Student: The target is the pyridoxamine 5'-phosphate oxidase N-terminal domain-containing protein from Mucispirillum: MINKEIKKFIEHNSILMLANIGLDGLPKIRPMITLGFFRETLWFAVTESKLVYQELQKDNNLELCSVILGRWIRIKGKAVFEYDKSIITHVLEHSDITDKFYKNKNETEENVKVFYIEIENGVLSDLERDLKIKF

The starting minibinder is: MEENEKYLGELKQKVEQYLFVADIYYNPKKEIIRILIGYLDFKKMKFTERNGGPYESTVDVSDTDFDLEMLKAVARQGSLGFISFVLPDLRK

Predicted structure:
Amino acid sequence: MINKEIKKFIEHNSILMLANIGLDGLPKIRPMITLGFFRETLWFAVTESKLVYQELQKDNNLELCSVILGRWIRIKGKAVFEYDKSIITHVLEHSDITDKFYKNKNETEENVKVFYIEIENGVLSDLERDLKIKF
Amino acid sequence: MEENEKYLGELKQKVEQYLFVADIYYNPKKEIIRILIGYLDFKKMKFTERNGGPYESTVDVSDTDFDLEMLKAVARQGSLGFISFVLPDLRK
């Protein structure tokens, strides 16, 4: 069960930097917008034309990070791509932030891939409140 | 403003005695967001200009699916993160 402080942080800060291993074996990073929490973890979408998709197919290890006004979160885990169409549709339709963007793109131009994070560990830190929640 | 940049707007954020103002630019050719942060220091009275220097950061968005509205959201959240690194420098 993910602590409610972590869910609350992500709910207000849905953009996370995603770091992964590139095809060249070197670190790569870019911002990703989470589709939110579903089944106690974070979900993301990416079009199959993007390099990060190919990279995560080859090596699914990743780390997420977000920093905002003295608070930060880090999450280490693995990308797990979802192929069940009913689950994919559910996640895409219930995203408050990305609404129809990925759904329309998947239906008209490019295949959209959806993945969730198999969380290995994480930490939410807030220096002002002396808060540190490991998970 | 650099060549081919599009101004995405500004973000204002008060933290302690400072009003931070981030000016946000998008370069579609380079596929980066460029964030310039200035500030007003309220302890130096109301005639202090936005003169805290241009703290500049870039965000590489080349490997993303983002449209313009998503780019604005990334820039807004990125600016709040960047302020977290600027603030300690001002306390010196």

Where do they meet?

Tutor: The target offers a hydrophobic patch on its strands, including I15, M17, P31 and I33, flanked by polar residues such as R30 and T47 and by helical F101 and Y102. The binder's loop from D63 to D67 meets R30, T47 and their surroundings. Its helix runs from M70 to F85, reaching the target's L69 and G70. All structures and binding effects here are computed, with nothing made or measured.

Student: Each round modifies the best design so far, which we call the reference. How does V15L+I83M change affinity?

Tutor: It probably lowers it sharply. The binder's V15, on a strand, and I83, on the helix, only graze the target's L69, and the variant has no reliable modelled placement. The larger side chains may fit poorly, but neither can be blamed separately.

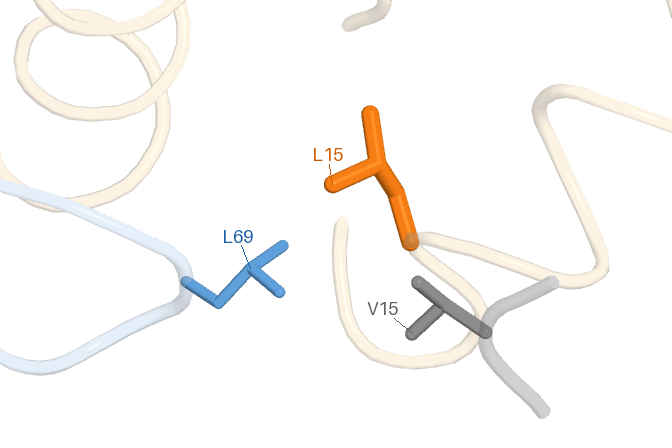
V15L beside the target's L69, with the old side chain gray, the new one orange and target residues blue. Each close-up shows one of several predicted models, with close polar atoms joined by dashes; the text goes by what most predictions agree on, which may be fewer bonds.

Student: Does V74I make a better binder than the reference?

Tutor: No, it is predicted to be far poorer. The binder's helical V74 rests on the target's I15 and P31. Isoleucine adds just a methylene group, yet no dependable complex emerges, so there are no new contacts to explain the drop.

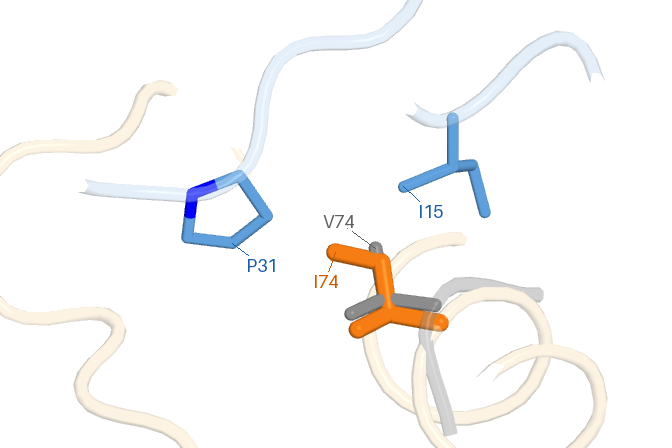
V74I with the target's I15 and P31.

Student: Does I24M enhance affinity?

Tutor: No, computed affinity is greatly diminished. I24 lies on a binder strand without lasting target contact, and with methionine the binding arrangement becomes uncertain. Any effect is presumably indirect.

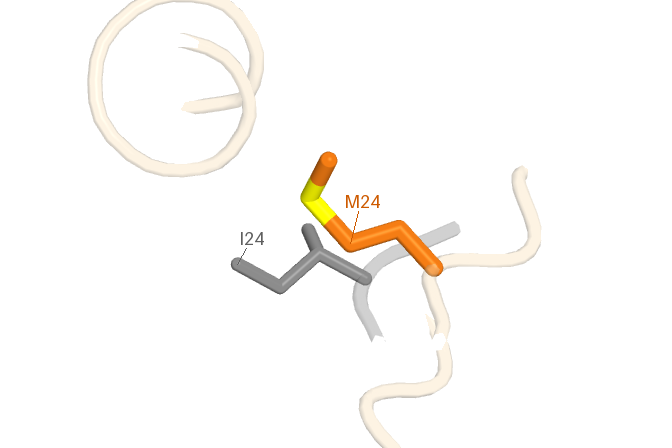
I24M laid onto the earlier design's pose, with no target residue close enough to draw.

Student: Should G78M bind better or worse?

Tutor: Better, by prediction, and it becomes the reference. Glycine at this binder helix position makes no steady contact, whereas methionine reaches the target's M17. It plausibly fills an empty hydrophobic space, and it also suits a helix better than glycine does. Elsewhere, the binder's D65 gains a salt bridge to the target's K105.

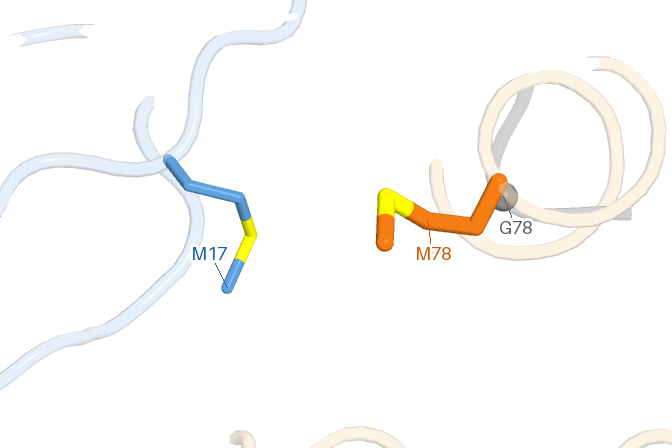
G78M with the target's M17.

Student: With M78 in place, what does V74I do to affinity?

Tutor: It probably lowers it. Isoleucine touches the same target residues as valine, I15 and P31, so the extra bulk finds no new partner. The binder's D65 also loses its bridge to K105, which may contribute.

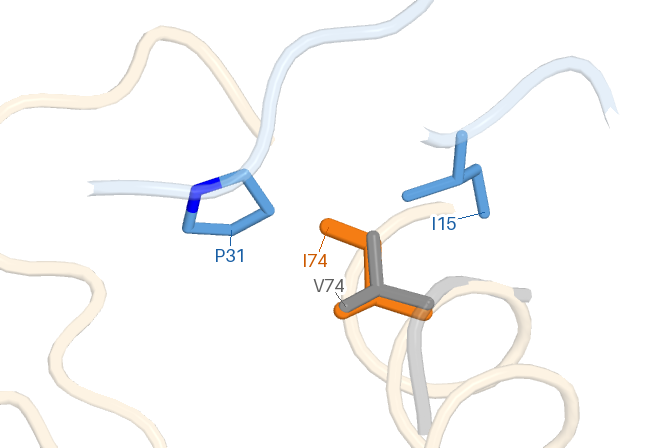
V74I against the target's I15 and P31.

Student: Is the E3K version a better binder?

Tutor: No, the two are predicted to be on par, so E3 stays. It sits in a loop near the binder's N-terminus, where neither side chain engages the target. That probably explains why reversing the charge matters so little.

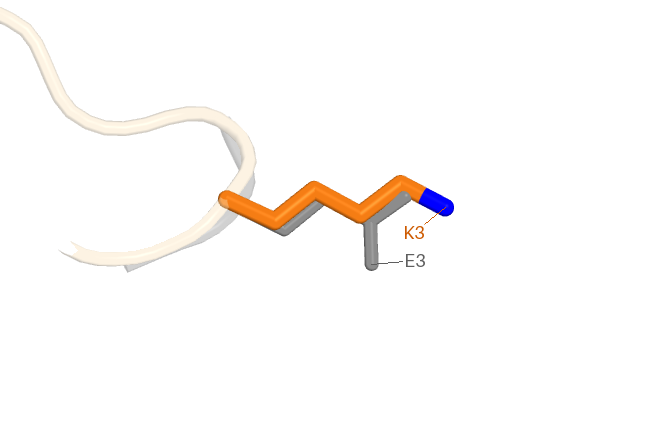
E3K, with no target residue near enough to show.

Student: Does F66V+V74F show enhanced affinity?

Tutor: No, predicted affinity is diminished. In the binder's loop, F66 lies against the target's P31, M32 and I33, and valine gives that up. On the helix, F74 keeps I15 and P31 and adds M17.

The binder's T64 leaves the target's R30 and trades its hydrogen bond with K50 for one to the P31 backbone, while the binder's Q13 leaves L69. The ring at 74 may shift the fit, but this pair cannot separate the two changes.

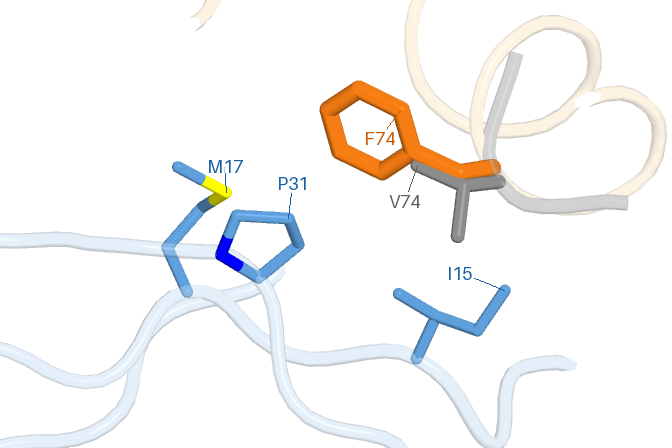
V74F with the target's I15, M17 and P31.

Student: Would D60E bind better or worse?

Tutor: Worse, according to the prediction. Either acid at this binder strand position only skims the target's R30 and P31. The binder's D63 gains contact with K50, but its D65 loses K105, M70 loses F101 and Q77 loses I68. The longer side chain may unsettle the fit indirectly.

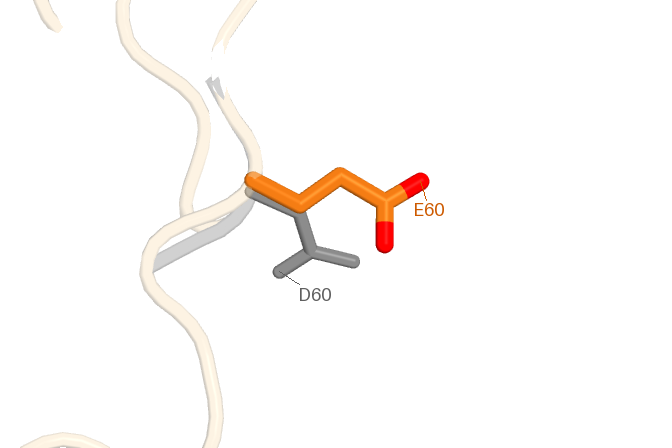
D60E, with no target residue within drawing range.

Student: How does V59M+M70E affect affinity?

Tutor: It probably lowers it. On a binder strand, M59 keeps valine's contact with the target's P31 and adds M17. On the helix, M70 lies against the target's I33, K100 and F101, while glutamate retains only I33. The D65–K105 and Q77–I68 contacts go too. Putting a charge on a hydrophobic surface is a plausible cost, though it is not tested alone.

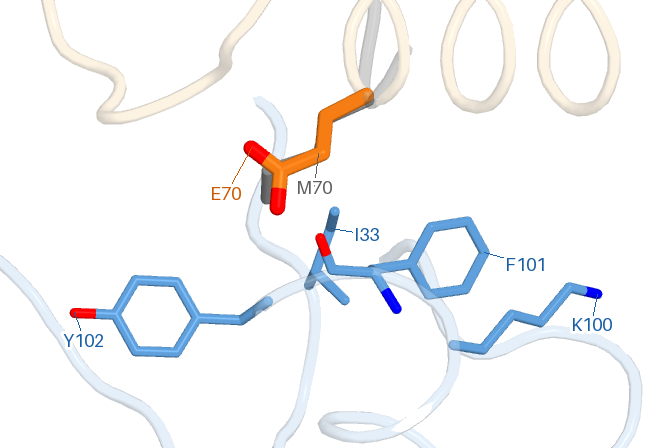
M70E with the target's I33, K100, F101 and Y102.

Student: Is D65N+F66M an improvement on the reference?

Tutor: No, it is modelled as a poorer binder. The binder's loop residue D65 hydrogen-bonds to the side chain and backbone of the target's T47, lies against K50 and F101, and pairs with K105. Neutral asparagine makes only glancing contact. Next door, M66 keeps P31 and I33 but loses M32. I suspect the lost polar bonds, although both changes could matter.

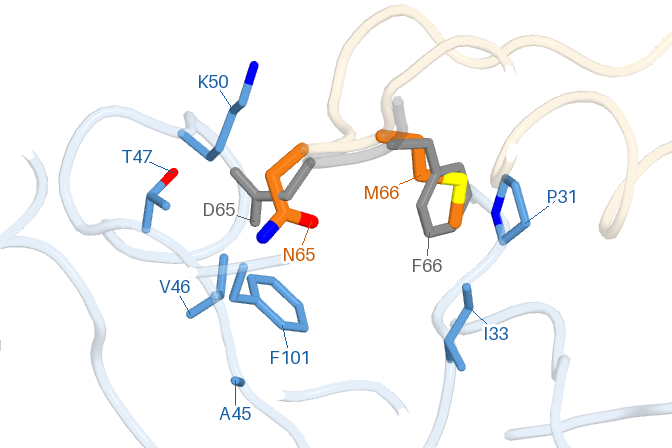
D65N+F66M with the target's P31, I33, A45, V46, T47, K50 and F101.

Student: Does D67H enhance affinity?

Tutor: No, expected affinity falls steeply. D67, in the binder's loop, just brushes the target's K100, and the histidine variant finds no trustworthy position on the target. A negative charge may be useful near that lysine, but such light contact is thin evidence.

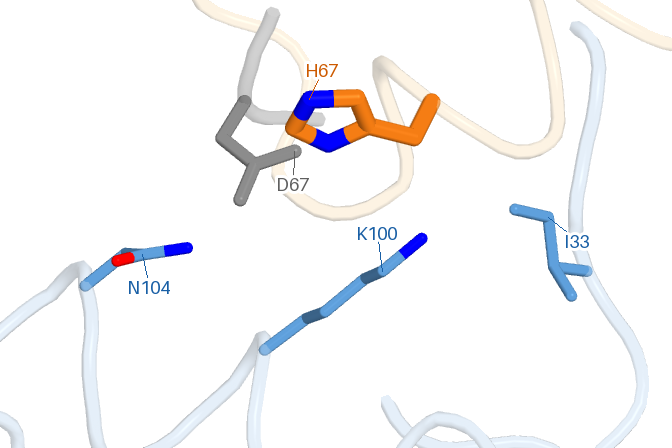
D67H laid onto the earlier design's pose, with the target's I33, K100 and N104.

Student: Would you expect I24M+F66V to bind better or worse?

Tutor: Better; predicted binding improves, and both changes enter the reference. Neither M24 on the binder's strand nor V66 in its loop holds the target, so F66's contacts with P31, M32 and I33 are lost.

The binder's T64 again leaves R30 and switches its hydrogen bond from K50 to the P31 backbone, and D65 now touches and hydrogen-bonds to the target's Y102. Removing the ring may let the loop settle differently. Still, each change has appeared in a losing variant, and neither can take the credit alone.

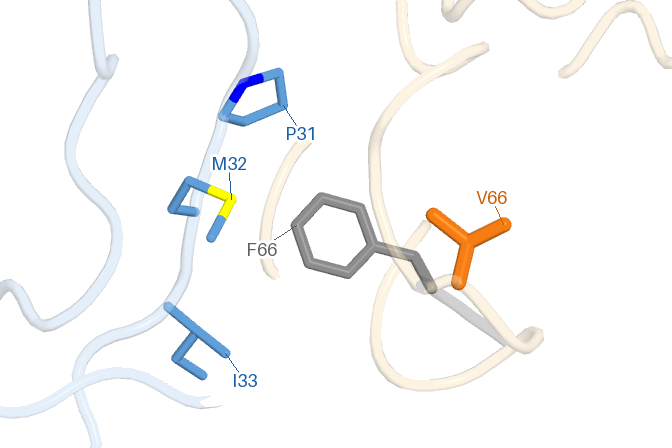
F66V with the target's P31, M32 and I33.

Student: What does S62M do to affinity?

Tutor: It probably lowers it a great deal. The binder's S62 sits at the edge of the target's K50, and with methionine no convincing complex is modelled. A small polar residue may suit this loop's shape better than a long hydrophobic one.

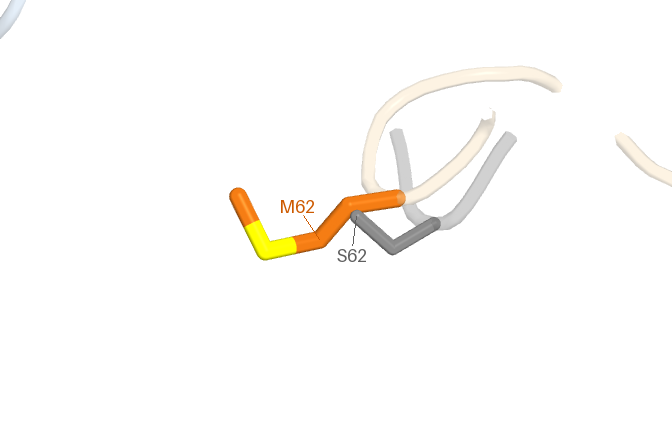
S62M, with no target residue close enough to appear.

Student: Is the T64K version a better binder?

Tutor: No, it is predicted to be much poorer. The binder's T64 rests on the target's P31 and hydrogen-bonds to its backbone, while the lysine variant cannot be placed reliably. A long, positive side chain may be unwelcome near the target's R30 and K50.

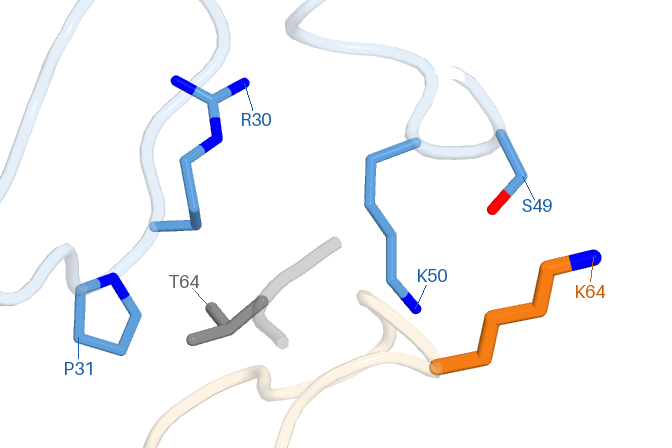
T64K laid onto the earlier design's pose, with the target's R30, P31, S49 and K50.

Student: Does Q13F+D67N give enhanced affinity?

Tutor: No, it is heavily diminished in the prediction, with no clear binding arrangement. The binder's strand residue Q13 lies against the target's L69, and its D67 lightly touches K100 and F101. Both substitutions tried at 67 remove the charge and fare badly, but here the bulky ring at 13 could equally be responsible.

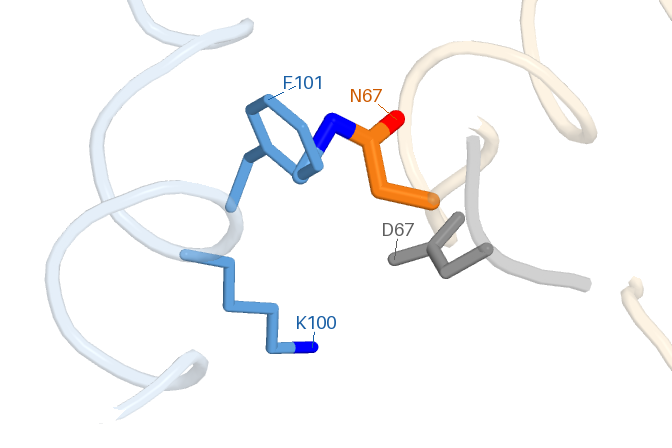
D67N with the target's K100 and F101.

Student: Should D63G bind better or worse?

Tutor: Far worse, as computed. The binder's loop residue D63 forms a salt bridge with the target's R30 and hydrogen-bonds to the backbone of L51 and V52. Those bonds seem to outweigh repulsion from the target's nearby E55.

Glycine loses them and may loosen the loop, since D65 also loses its bonds to Y102 and K105. A new contact between the binder's A73 and the target's F101 does not compensate.

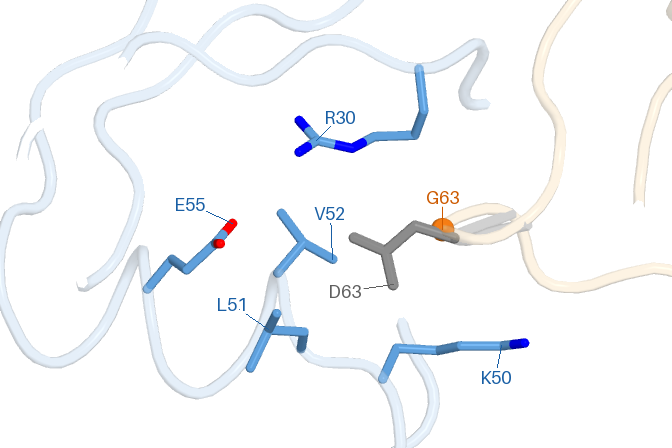
D63G with the target's R30, K50, L51, V52 and E55.

Student: How does Q13L change affinity?

Tutor: It probably lowers it substantially. Leucine on this binder strand still meets the target's L69, which looks like a sensible hydrophobic match. Elsewhere, a salt bridge between the binder's R91 and the target's E128 disappears. The local contacts do not explain so large a drop.

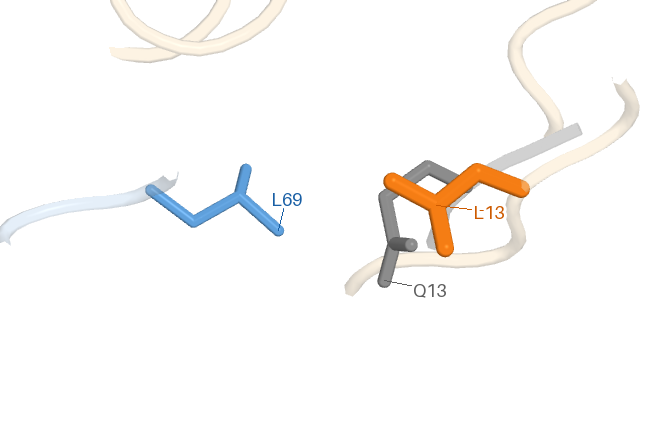
Q13L with the target's L69.

Student: On the reference carrying M24, V66 and M78, does V74I make a better binder?

Tutor: Yes, it is predicted to be far better, and it becomes the reference. Isoleucine keeps the target's I15 and P31 and now reaches I33. The binder's D65 gains contact with F101 and its M70 with T98, although the D65–K105 bridge is lost.

This same change fares badly in both earlier rounds, when the binder's F66 lies against P31 and I33. My inference is that V66 leaves room for isoleucine, though M24 differs as well.

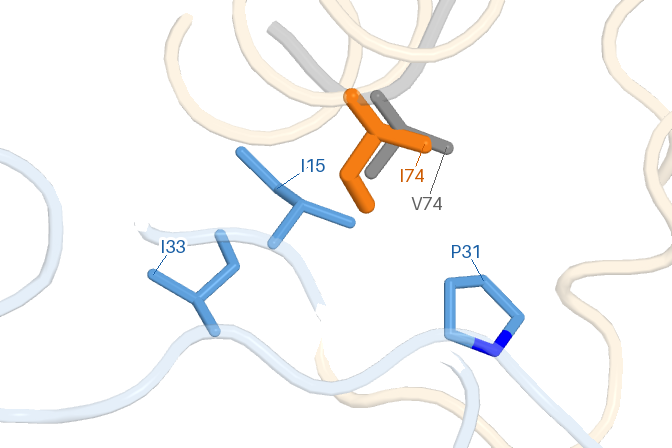
V74I with the target's I15, P31 and I33.

Student: Does D65W enhance affinity?

Tutor: No, predicted affinity is severely diminished. In the binder's loop, tryptophan covers the target's A45, V46, T47, Y102 and V112 but gives up aspartate's hydrogen bonds to T47 and Y102.

Neighboring contacts shift too. The binder's E69 and A73 meet F101, and its M70 trades T98 for Y102, while its D67 loses F101 and L80 loses L69. Added hydrophobic surface apparently cannot replace well-placed polar bonds.

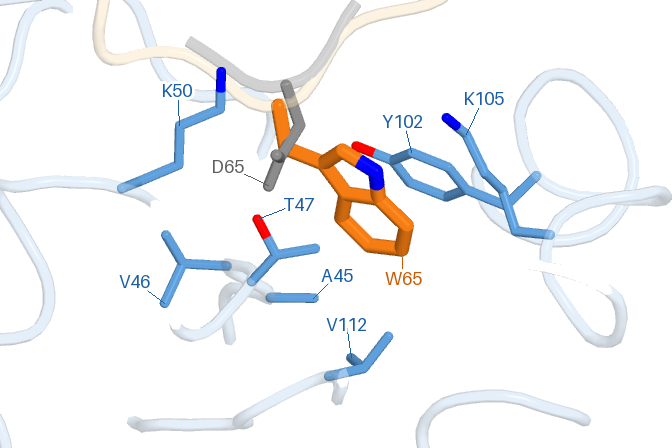
D65W with the target's A45, V46, T47, K50, Y102, K105 and V112.

Student: Which design is best overall?

Tutor: The one carrying I24M+F66V+V74I+G78M, which is predicted to bind far better than the start and has a confidently modelled interface: MEENEKYLGELKQKVEQYLFVADMYYNPKKEIIRILIGYLDFKKMKFTERNGGPYESTVDVSDTDVDLEMLKAIARQMSLGFISFVLPDLRK

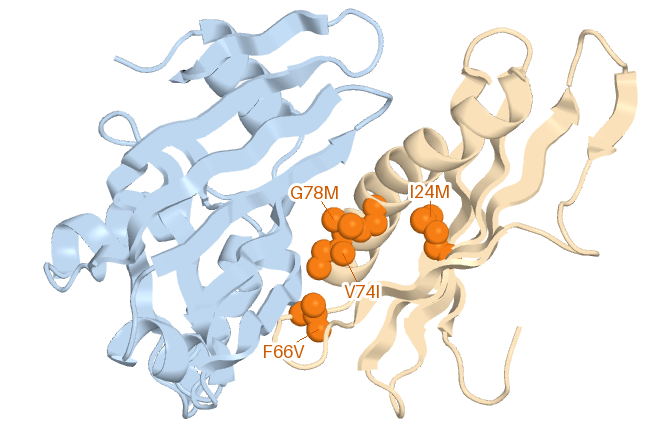
The final complex, with the target pale blue, the binder pale orange and side chains that differ from the start as orange spheres.

Student: What does this target want from a binder?

Tutor: The predictions favor a polar loop beside a hydrophobic helix face. In the binder's loop, they favor aspartate at 63 for the target's R30 and the L51 and V52 backbone, threonine at 64 for P31, and aspartate at 65 for T47 and Y102. The bridge to K105 appears dispensable.

On the binder's helix, they favor methionine at 70 against the target's I33, T98 and F101, and methionine at 78 against I15 and M17. Isoleucine at 74 suits I15, P31 and I33, but it helps only in the design with V66 and M24. The binder's Q77 and S84 add hydrogen bonds and its R91 pairs with E128, though none is tested by substitution.

The predictions argue against long side chains at binder positions 62 and 64, removing the acids at 63, 65 or 67, lengthening D60, and making Q13 hydrophobic. They also suggest choosing 66 and 74 together, since those side chains may compete for the same patch of the target.